Substitutions in a minibinder against an FeS cluster biogenesis protein

The surface the binder covered had two parts: an exposed strand near the target's N terminus and, beside it, a largely hydrophobic patch formed by short helices. The target was an FeS cluster biogenesis domain-containing protein from unclassified Elusimicrobiota, and the binder had 91 residues. Every complex we will discuss is a computer model, and every binding outcome is a prediction drawn from those models, not a measurement.

Target sequence: MRTFVTPGYLKALSEHSIDSPALYAPGSKALNILSKGGDPSWVVGDPTVQVESGIQEDDGRTLKVPSSFSFYAVRDDHEADCSCGCGGGSVVTFMLPEEY

Starting binder: GDYDFDYYVYLIRDEDGRYTYTEGEPIKDAKLSEEQRRALRGQLEKAIPLIRAFLRELRKENPDVSVSRVVVRFHMKDGKPDVKAVELVLN

Computed backbone of the complex, before any changes:
């Protein structure tokens, strides 16, 4: 599985304390969820979701997680004969909503 | 002109589970000015600690995950490289 992180996501991380587990845990949880394949294929970091509420199902393909900042983590599954030449497999991209 | 190019950074996991990195091809062979190399390294110096912290948290949820390589894709605009994306290749 290939994972991409955009400049916007990196910038958002850099604007907070580098040693804060609360900053990185939502992204780590998102990657754990998405690495299992199938649905969900989207995890949305959402600062309006209360921490005590935990992970919220939005629809059949999307989960929302509490986060210090808004982000999307999106998994795209490519077939072996994909025109991109990747040879098949999953790609996860961490990005900001304005980068989508 | 504007174009993208890949810069390979190899992460090495030490005995304590920390990641260090080395620069690999093709940046050694790229025809970049010293000013461009300095700017590129500056962006890497900012990004690598964040990537290390993310991987540290990731391994708490996924203790068997390892990173085989990191690819930093740059966009060249008017002779100035800027980070376009960072790929973490996980096993």
């Amino acid at each position: 599985m290939r994972t991409f992180v955009t400049p916007g996501y990196l910038k958002a991380l850099s604007e907070h304390s580098i040693d804060s587990p609360a900053l990185y845990a939502p992204g780590s949880k998102a990657l754990n969820i998405l690495s299992k394949g199938g649905d969900p294929s989207w995890v949305v970091g959402d600062p309006t979701v209360q921490v005590e509420s935990g992970i919220q199902e939005d629809d059949g393909r999307t989960l929302k997680v509490p986060s210090s900042f808004s982000f999307y983590a999106v998994r795209d599954d490519h077939e072996a004969d994909c025109s991109c030449g990747c040879g098949g497999g999953s790609v996860v991209t961490f990005m900001l909503p304005e980068e989508y | 002109g504007d174009y993208d190019f890949d810069y390979y950074v190899y992460l090495i996991r030490d005995e304590d589970g920390r990641y260090t990195y080395t620069e690999g091809e093709p940046i050694k062979d790229a025809k970049l000015s010293e000013e461009q190399r300095r700017a590129l390294r500056g962006q890497l110096e900012k990004a690598i600690p964040l990537i290390r912290a993310f991987l540290r948290e990731l391994r708490k949820e996924n203790p068997d995950v390892s990173v085989s390589r990191v690819v930093v894709r740059f966009h060249m605009k008017d002779g100035k490289p800027d980070v376009k994306a960072v790929e973490l290749v996980l096993n």

At the start, the binder's first helix lay across the patch, with L50 against target L10, L13, S14 and I18, and F54 against target Y24, G27 and F94. The binder's fourth strand paired with the target's strand. Each design was built on the best one so far, which I will call the reference, and compared with it.

Applied to the starting binder, V86A was predicted to be detrimental to binding. V86, in the fourth strand, had formed a backbone hydrogen bond with target V5, and with alanine the complex could not be modeled reliably. Alanine can make the same bond, so the cost may have come from its smaller size or its weaker preference for strands. We kept valine.

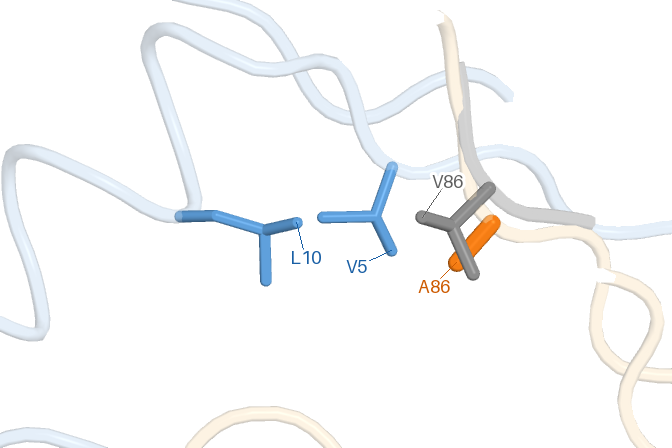
Binder substitution V86A near target V5 and L10, with the old side chain in gray, the new one in orange and target residues in blue. Each close-up shows one of several predicted models, with close polar atoms joined by dashes; the text follows the consensus of the predictions, so the two can differ.

The design bearing E87D/L88Y was predicted to engage the target less tightly than the reference. On the same strand, E87 had formed a salt bridge with target R2 and rested against F4, while the backbone of L88 bonded to target T3. The new design had no dependable placement. Aspartate has a shorter reach and tyrosine needs more room, but we could not separate their effects, and neither was kept.

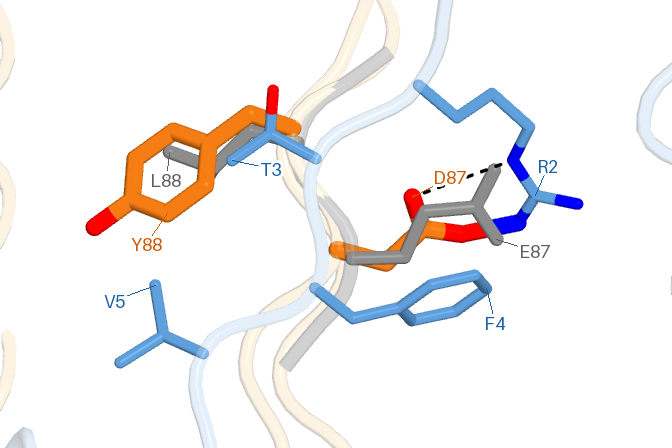
Binder substitutions E87D/L88Y beside target R2, T3, F4 and V5.

V83L rendered the binder more potent in the prediction. Earlier in that strand, valine had only grazed target P7, whereas leucine settled against both P7 and L10. Its extra carbon probably let it reach hydrophobic surface that valine left uncovered. This design became the reference.

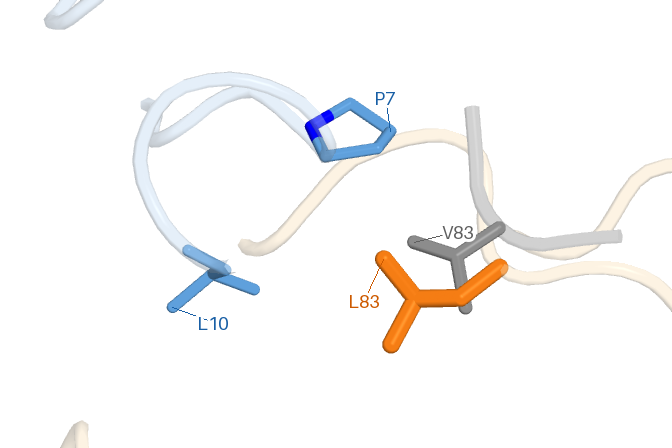
Binder substitution V83L with target P7 and L10.

Next came I51W/N62S, which made the modeled binder bind far worse. I51, in the first helix, had no consistent contact with the target, while N62, in the following loop, had hydrogen-bonded to target N32. No trustworthy complex emerged. Tryptophan might have crowded the helix, or serine might have fallen short of N32, but the pair left that open and was dropped.

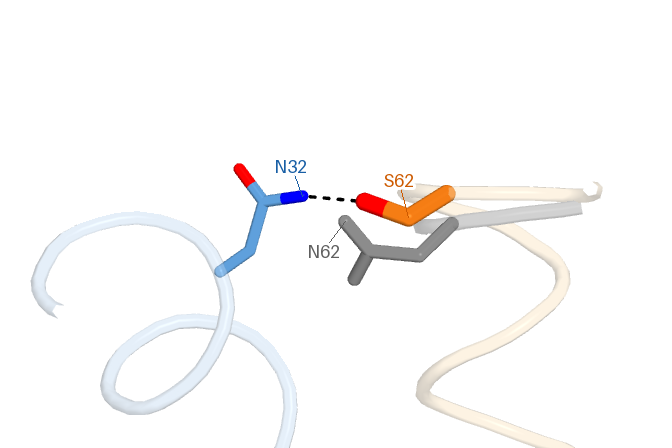
Binder substitution N62S next to target N32.

V86A/E87T is worth a look, because it greatly impaired predicted binding. Again the binder's position was uncertain. In the reference, V86 bonded to the backbone of target V5, and E87 held the salt bridge to target R2, which neutral threonine cannot form. The loss was larger than for V86A alone, hinting that the glutamate mattered, although the two comparisons used different references. The reference stood.

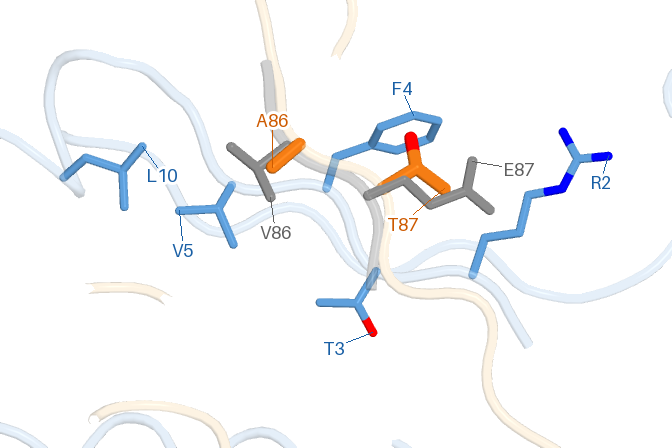
Binder substitutions V86A/E87T with target R2, T3, F4, V5 and L10.

Relative to the reference, D78G/L90H seemed to favor complex formation in the model. Loop position 78 made no lasting target contact with either residue. At the end of the fourth strand, L90 had merely brushed target T3 and L31, but histidine lay against M1, R2 and T3 and hydrogen-bonded to T3. Binder N62 also gained a bond to the backbone of target S28. A polar ring plausibly suited this end of the strand, though glycine may have contributed indirectly. Both substitutions entered the reference.

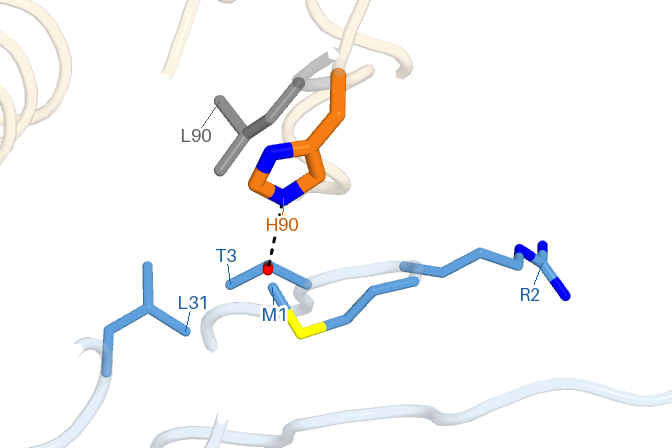
Binder substitution L90H among target M1, R2, T3 and L31.

Applied to this new reference, E57A was predicted to be neutral for binding. The glutamate, in the first helix, had leaned on target P21 and Y24. Alanine retained only Y24, while binder E61 picked up contact with target K29. The long acidic side chain therefore appeared dispensable, but with no gain, the reference kept it.

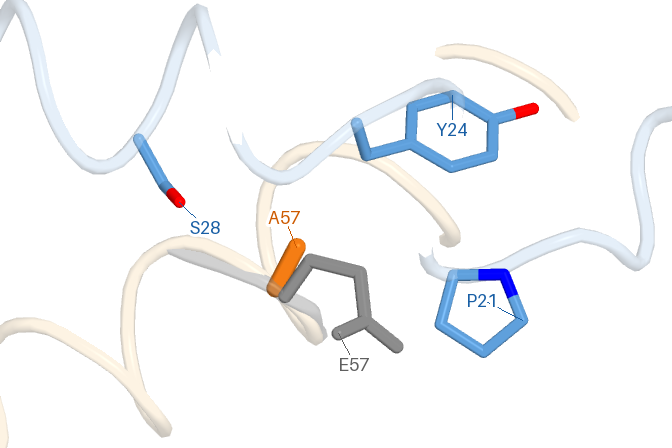
Binder substitution E57A near target P21, Y24 and S28.

The binder bearing L58F was expected to engage the target less tightly than the reference. From the same helix, leucine had fitted against target S28 and L31, and phenylalanine retained only L31. Both are hydrophobic, so I would suspect shape: a broad, rigid ring may have suited this spot less well than a branched aliphatic chain. Leucine stayed.

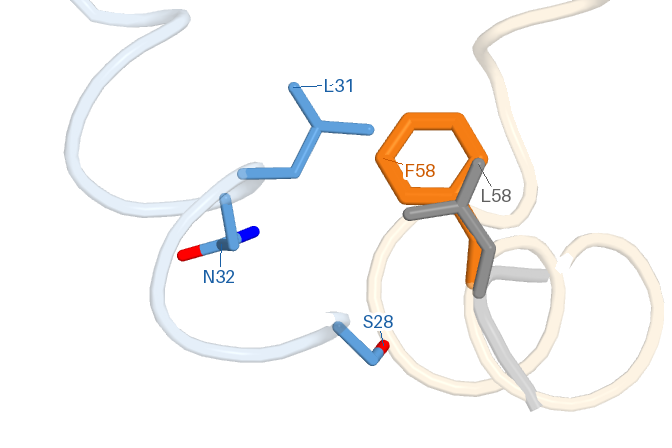
Binder substitution L58F facing target S28, L31 and N32.

R56A/L88F rendered the binder neither more nor less potent, as modeled. Helix position 56 stayed clear of the target. On the strand, phenylalanine preserved the backbone bond to target T3 and extended its contact to V5. Elsewhere, binder R73 met target F4 and H90 gained a backbone bond with target M1, while E57 lost target P21. An aromatic ring could evidently fit at 88, but the added contacts brought no net benefit, and the pair was set aside.

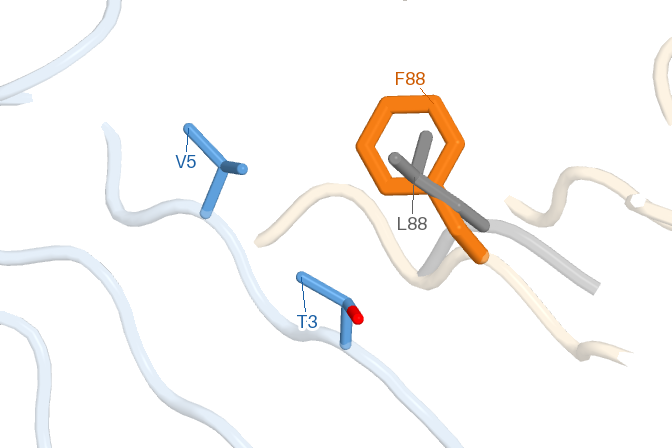
Binder substitution L88F alongside target T3 and V5.

With E61I/E87Y, the prediction was that the binder bound worse. At the end of the helix, isoleucine touched target S28, K29 and N32, but the backbone bond that E61 had made with N32 was gone. Tyrosine at 87 lay against target R2 and F4 without the salt bridge. Binder H90 gained a backbone bond with target M1, but N62 lost its bonds to target S28 and N32, and F54 lost target Y24. Trading polar interactions for bulk probably cost more than it returned, though neither substitution could be blamed alone. We kept both glutamates.

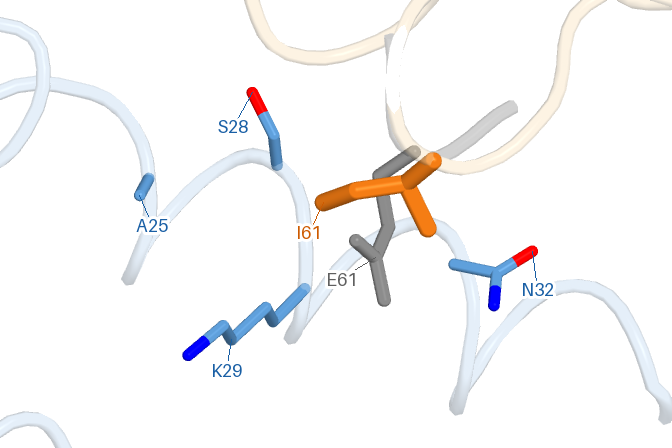
Binder substitution E61I near target A25, S28, K29 and N32.

I51V/R56M also deserves a look, because it did not move predicted binding. Isoleucine and valine alike only skimmed target L10, and neither residue at 56 held a target contact. Binder F54 gained target S28, while E57 lost target P21 and N62 lost its bond to the S28 backbone. These helix positions seemed peripheral enough to accept modest changes, and the reference remained.

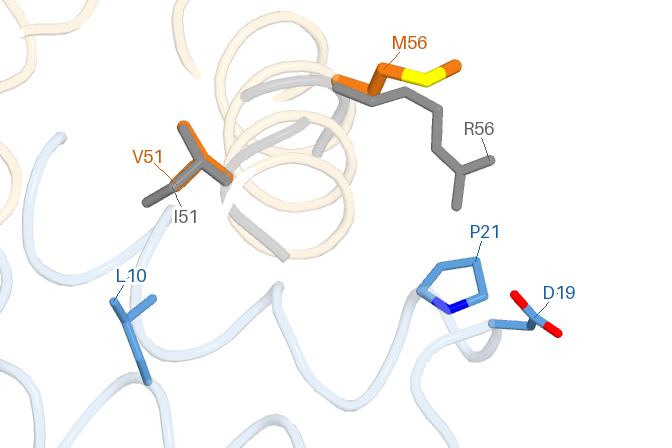
Binder substitutions I51V/R56M with target L10, D19 and P21.

Relative to the reference, N62D seemed to leave modeled complex formation unaffected. Asparagine had hydrogen-bonded to target N32 and the backbone of S28. Aspartate, which lacks the amide donor, hardly met N32, and binder E61 lost its bond there too. Meanwhile, binder F54 exchanged target Y24 for S28 and L31, gaining a backbone bond to S28. That shift may have compensated, so the asparagine's bonds did not look essential. The substitution was not adopted.

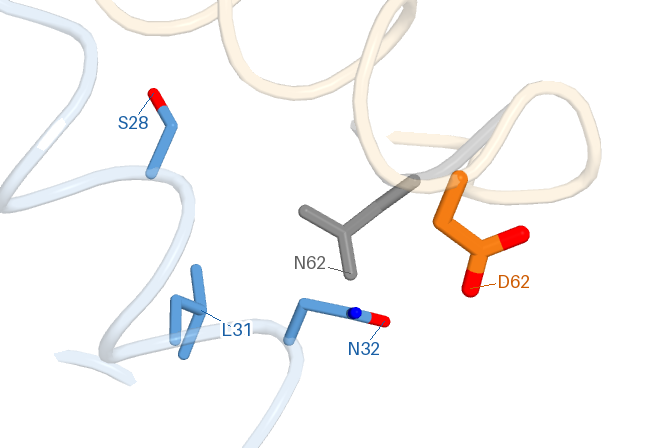
Binder substitution N62D beside target S28, L31 and N32.

Applied to the same reference, V65L was predicted to be beneficial for binding. Valine, in the loop after the helix, had made no stable contact, but leucine reached target M1 and L31. Binder N62 gained a bond to the backbone of target N32, although L58 lost contact with target S28. As at 83, a longer aliphatic side chain apparently covered hydrophobic surface at the edge of the interface. This became the reference.

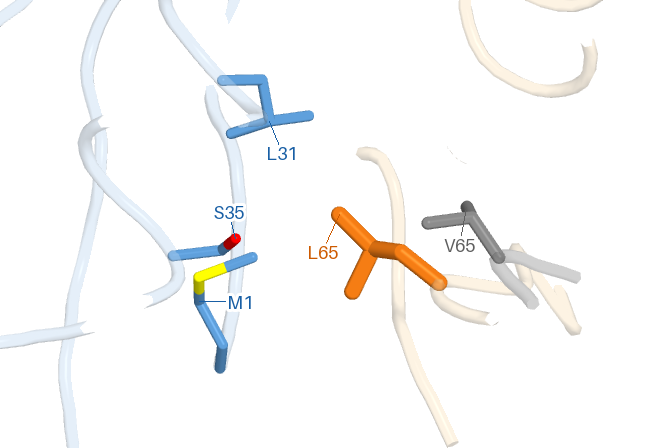
Binder substitution V65L with target M1, L31 and S35.

The design bearing L83K was predicted to engage the target far less tightly than the reference. Lysine still touched target P7 but gave up L10, and binder N62 lost its bond to the backbone of target N32. Placing a charge beside nonpolar surface was the likely problem. Taken with the valine result, this suggested that the site needed both reach and hydrophobicity. Leucine was retained.

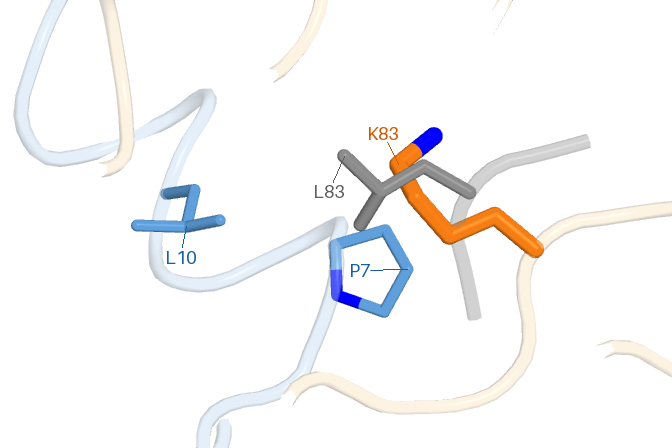
Binder substitution L83K next to target P7 and L10.

V86A, tried on the current reference, rendered the binder less potent in the model. This time the complex could be examined: the backbone bond to target V5 survived, while distant binder N62 lost its bond to the backbone of target N32. The contacts did not really explain the result, but it fitted the idea that valine supported the strand's shape or packing. Valine stayed.

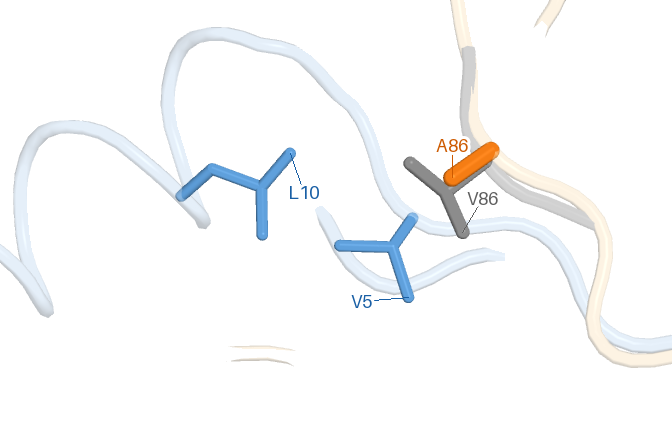
Binder substitution V86A near target V5 and L10.

For A53G/L58I, the prediction was that the binder bound no differently. In the helix, glycine kept only a faint touch on target Y24, where alanine had rested. Isoleucine preserved the backbone bond to target S28 and contacted both S28 and L31. Binder F54 gained target V5, and E61 lost its bond to target N32. Isoleucine seemed to fit where phenylalanine had not, though opposing effects could have canceled. Neither substitution was kept.

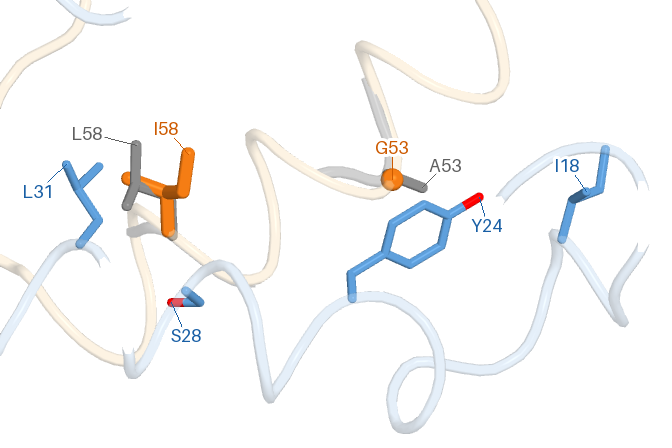
Binder substitutions A53G/L58I with target I18, Y24, S28 and L31.

The best design overall carried V65L/D78G/V83L/L90H. It was predicted to bind far better than the starting binder, and its interface was modeled with confidence.

Final binder: GDYDFDYYVYLIRDEDGRYTYTEGEPIKDAKLSEEQRRALRGQLEKAIPLIRAFLRELRKENPDLSVSRVVVRFHMKGGKPDLKAVELVHN

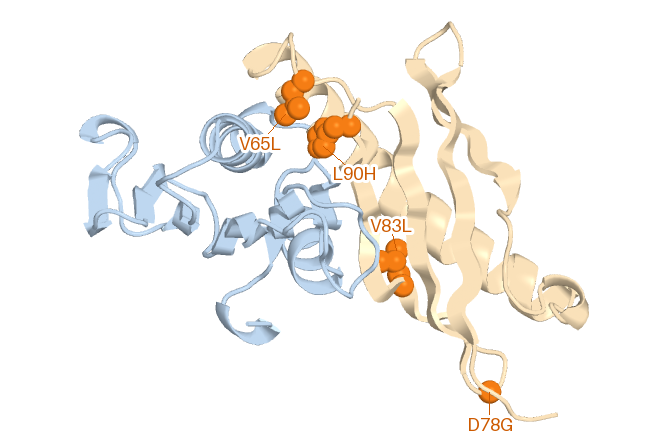
The whole final complex, with the target in pale blue, the binder in pale orange and side chains that differ from the start as orange spheres.

So what did this target want from a binder? The predictions favored a hydrophobic helix face joined to a paired strand. Binder L50 and F54 covered the helical patch, though neither was varied, and position 58 suited a branched aliphatic residue against target L31. The clearest gains came from leucine at 83, reaching target P7 and L10, and leucine at 65, reaching target M1 and L31.

Along the strand, the models favored valine at 86 and backbone pairing through 86 and 88. They also supported glutamate at 87 opposite target R2 and histidine at 90 bonding to target T3, although neither was tested alone. Binder positions 56 and 57 looked forgiving, and 62 accepted aspartate. The predictions argued against lysine at 83, alanine at 86 and phenylalanine at 58, and, more tentatively, against giving up the salt bridge at 87.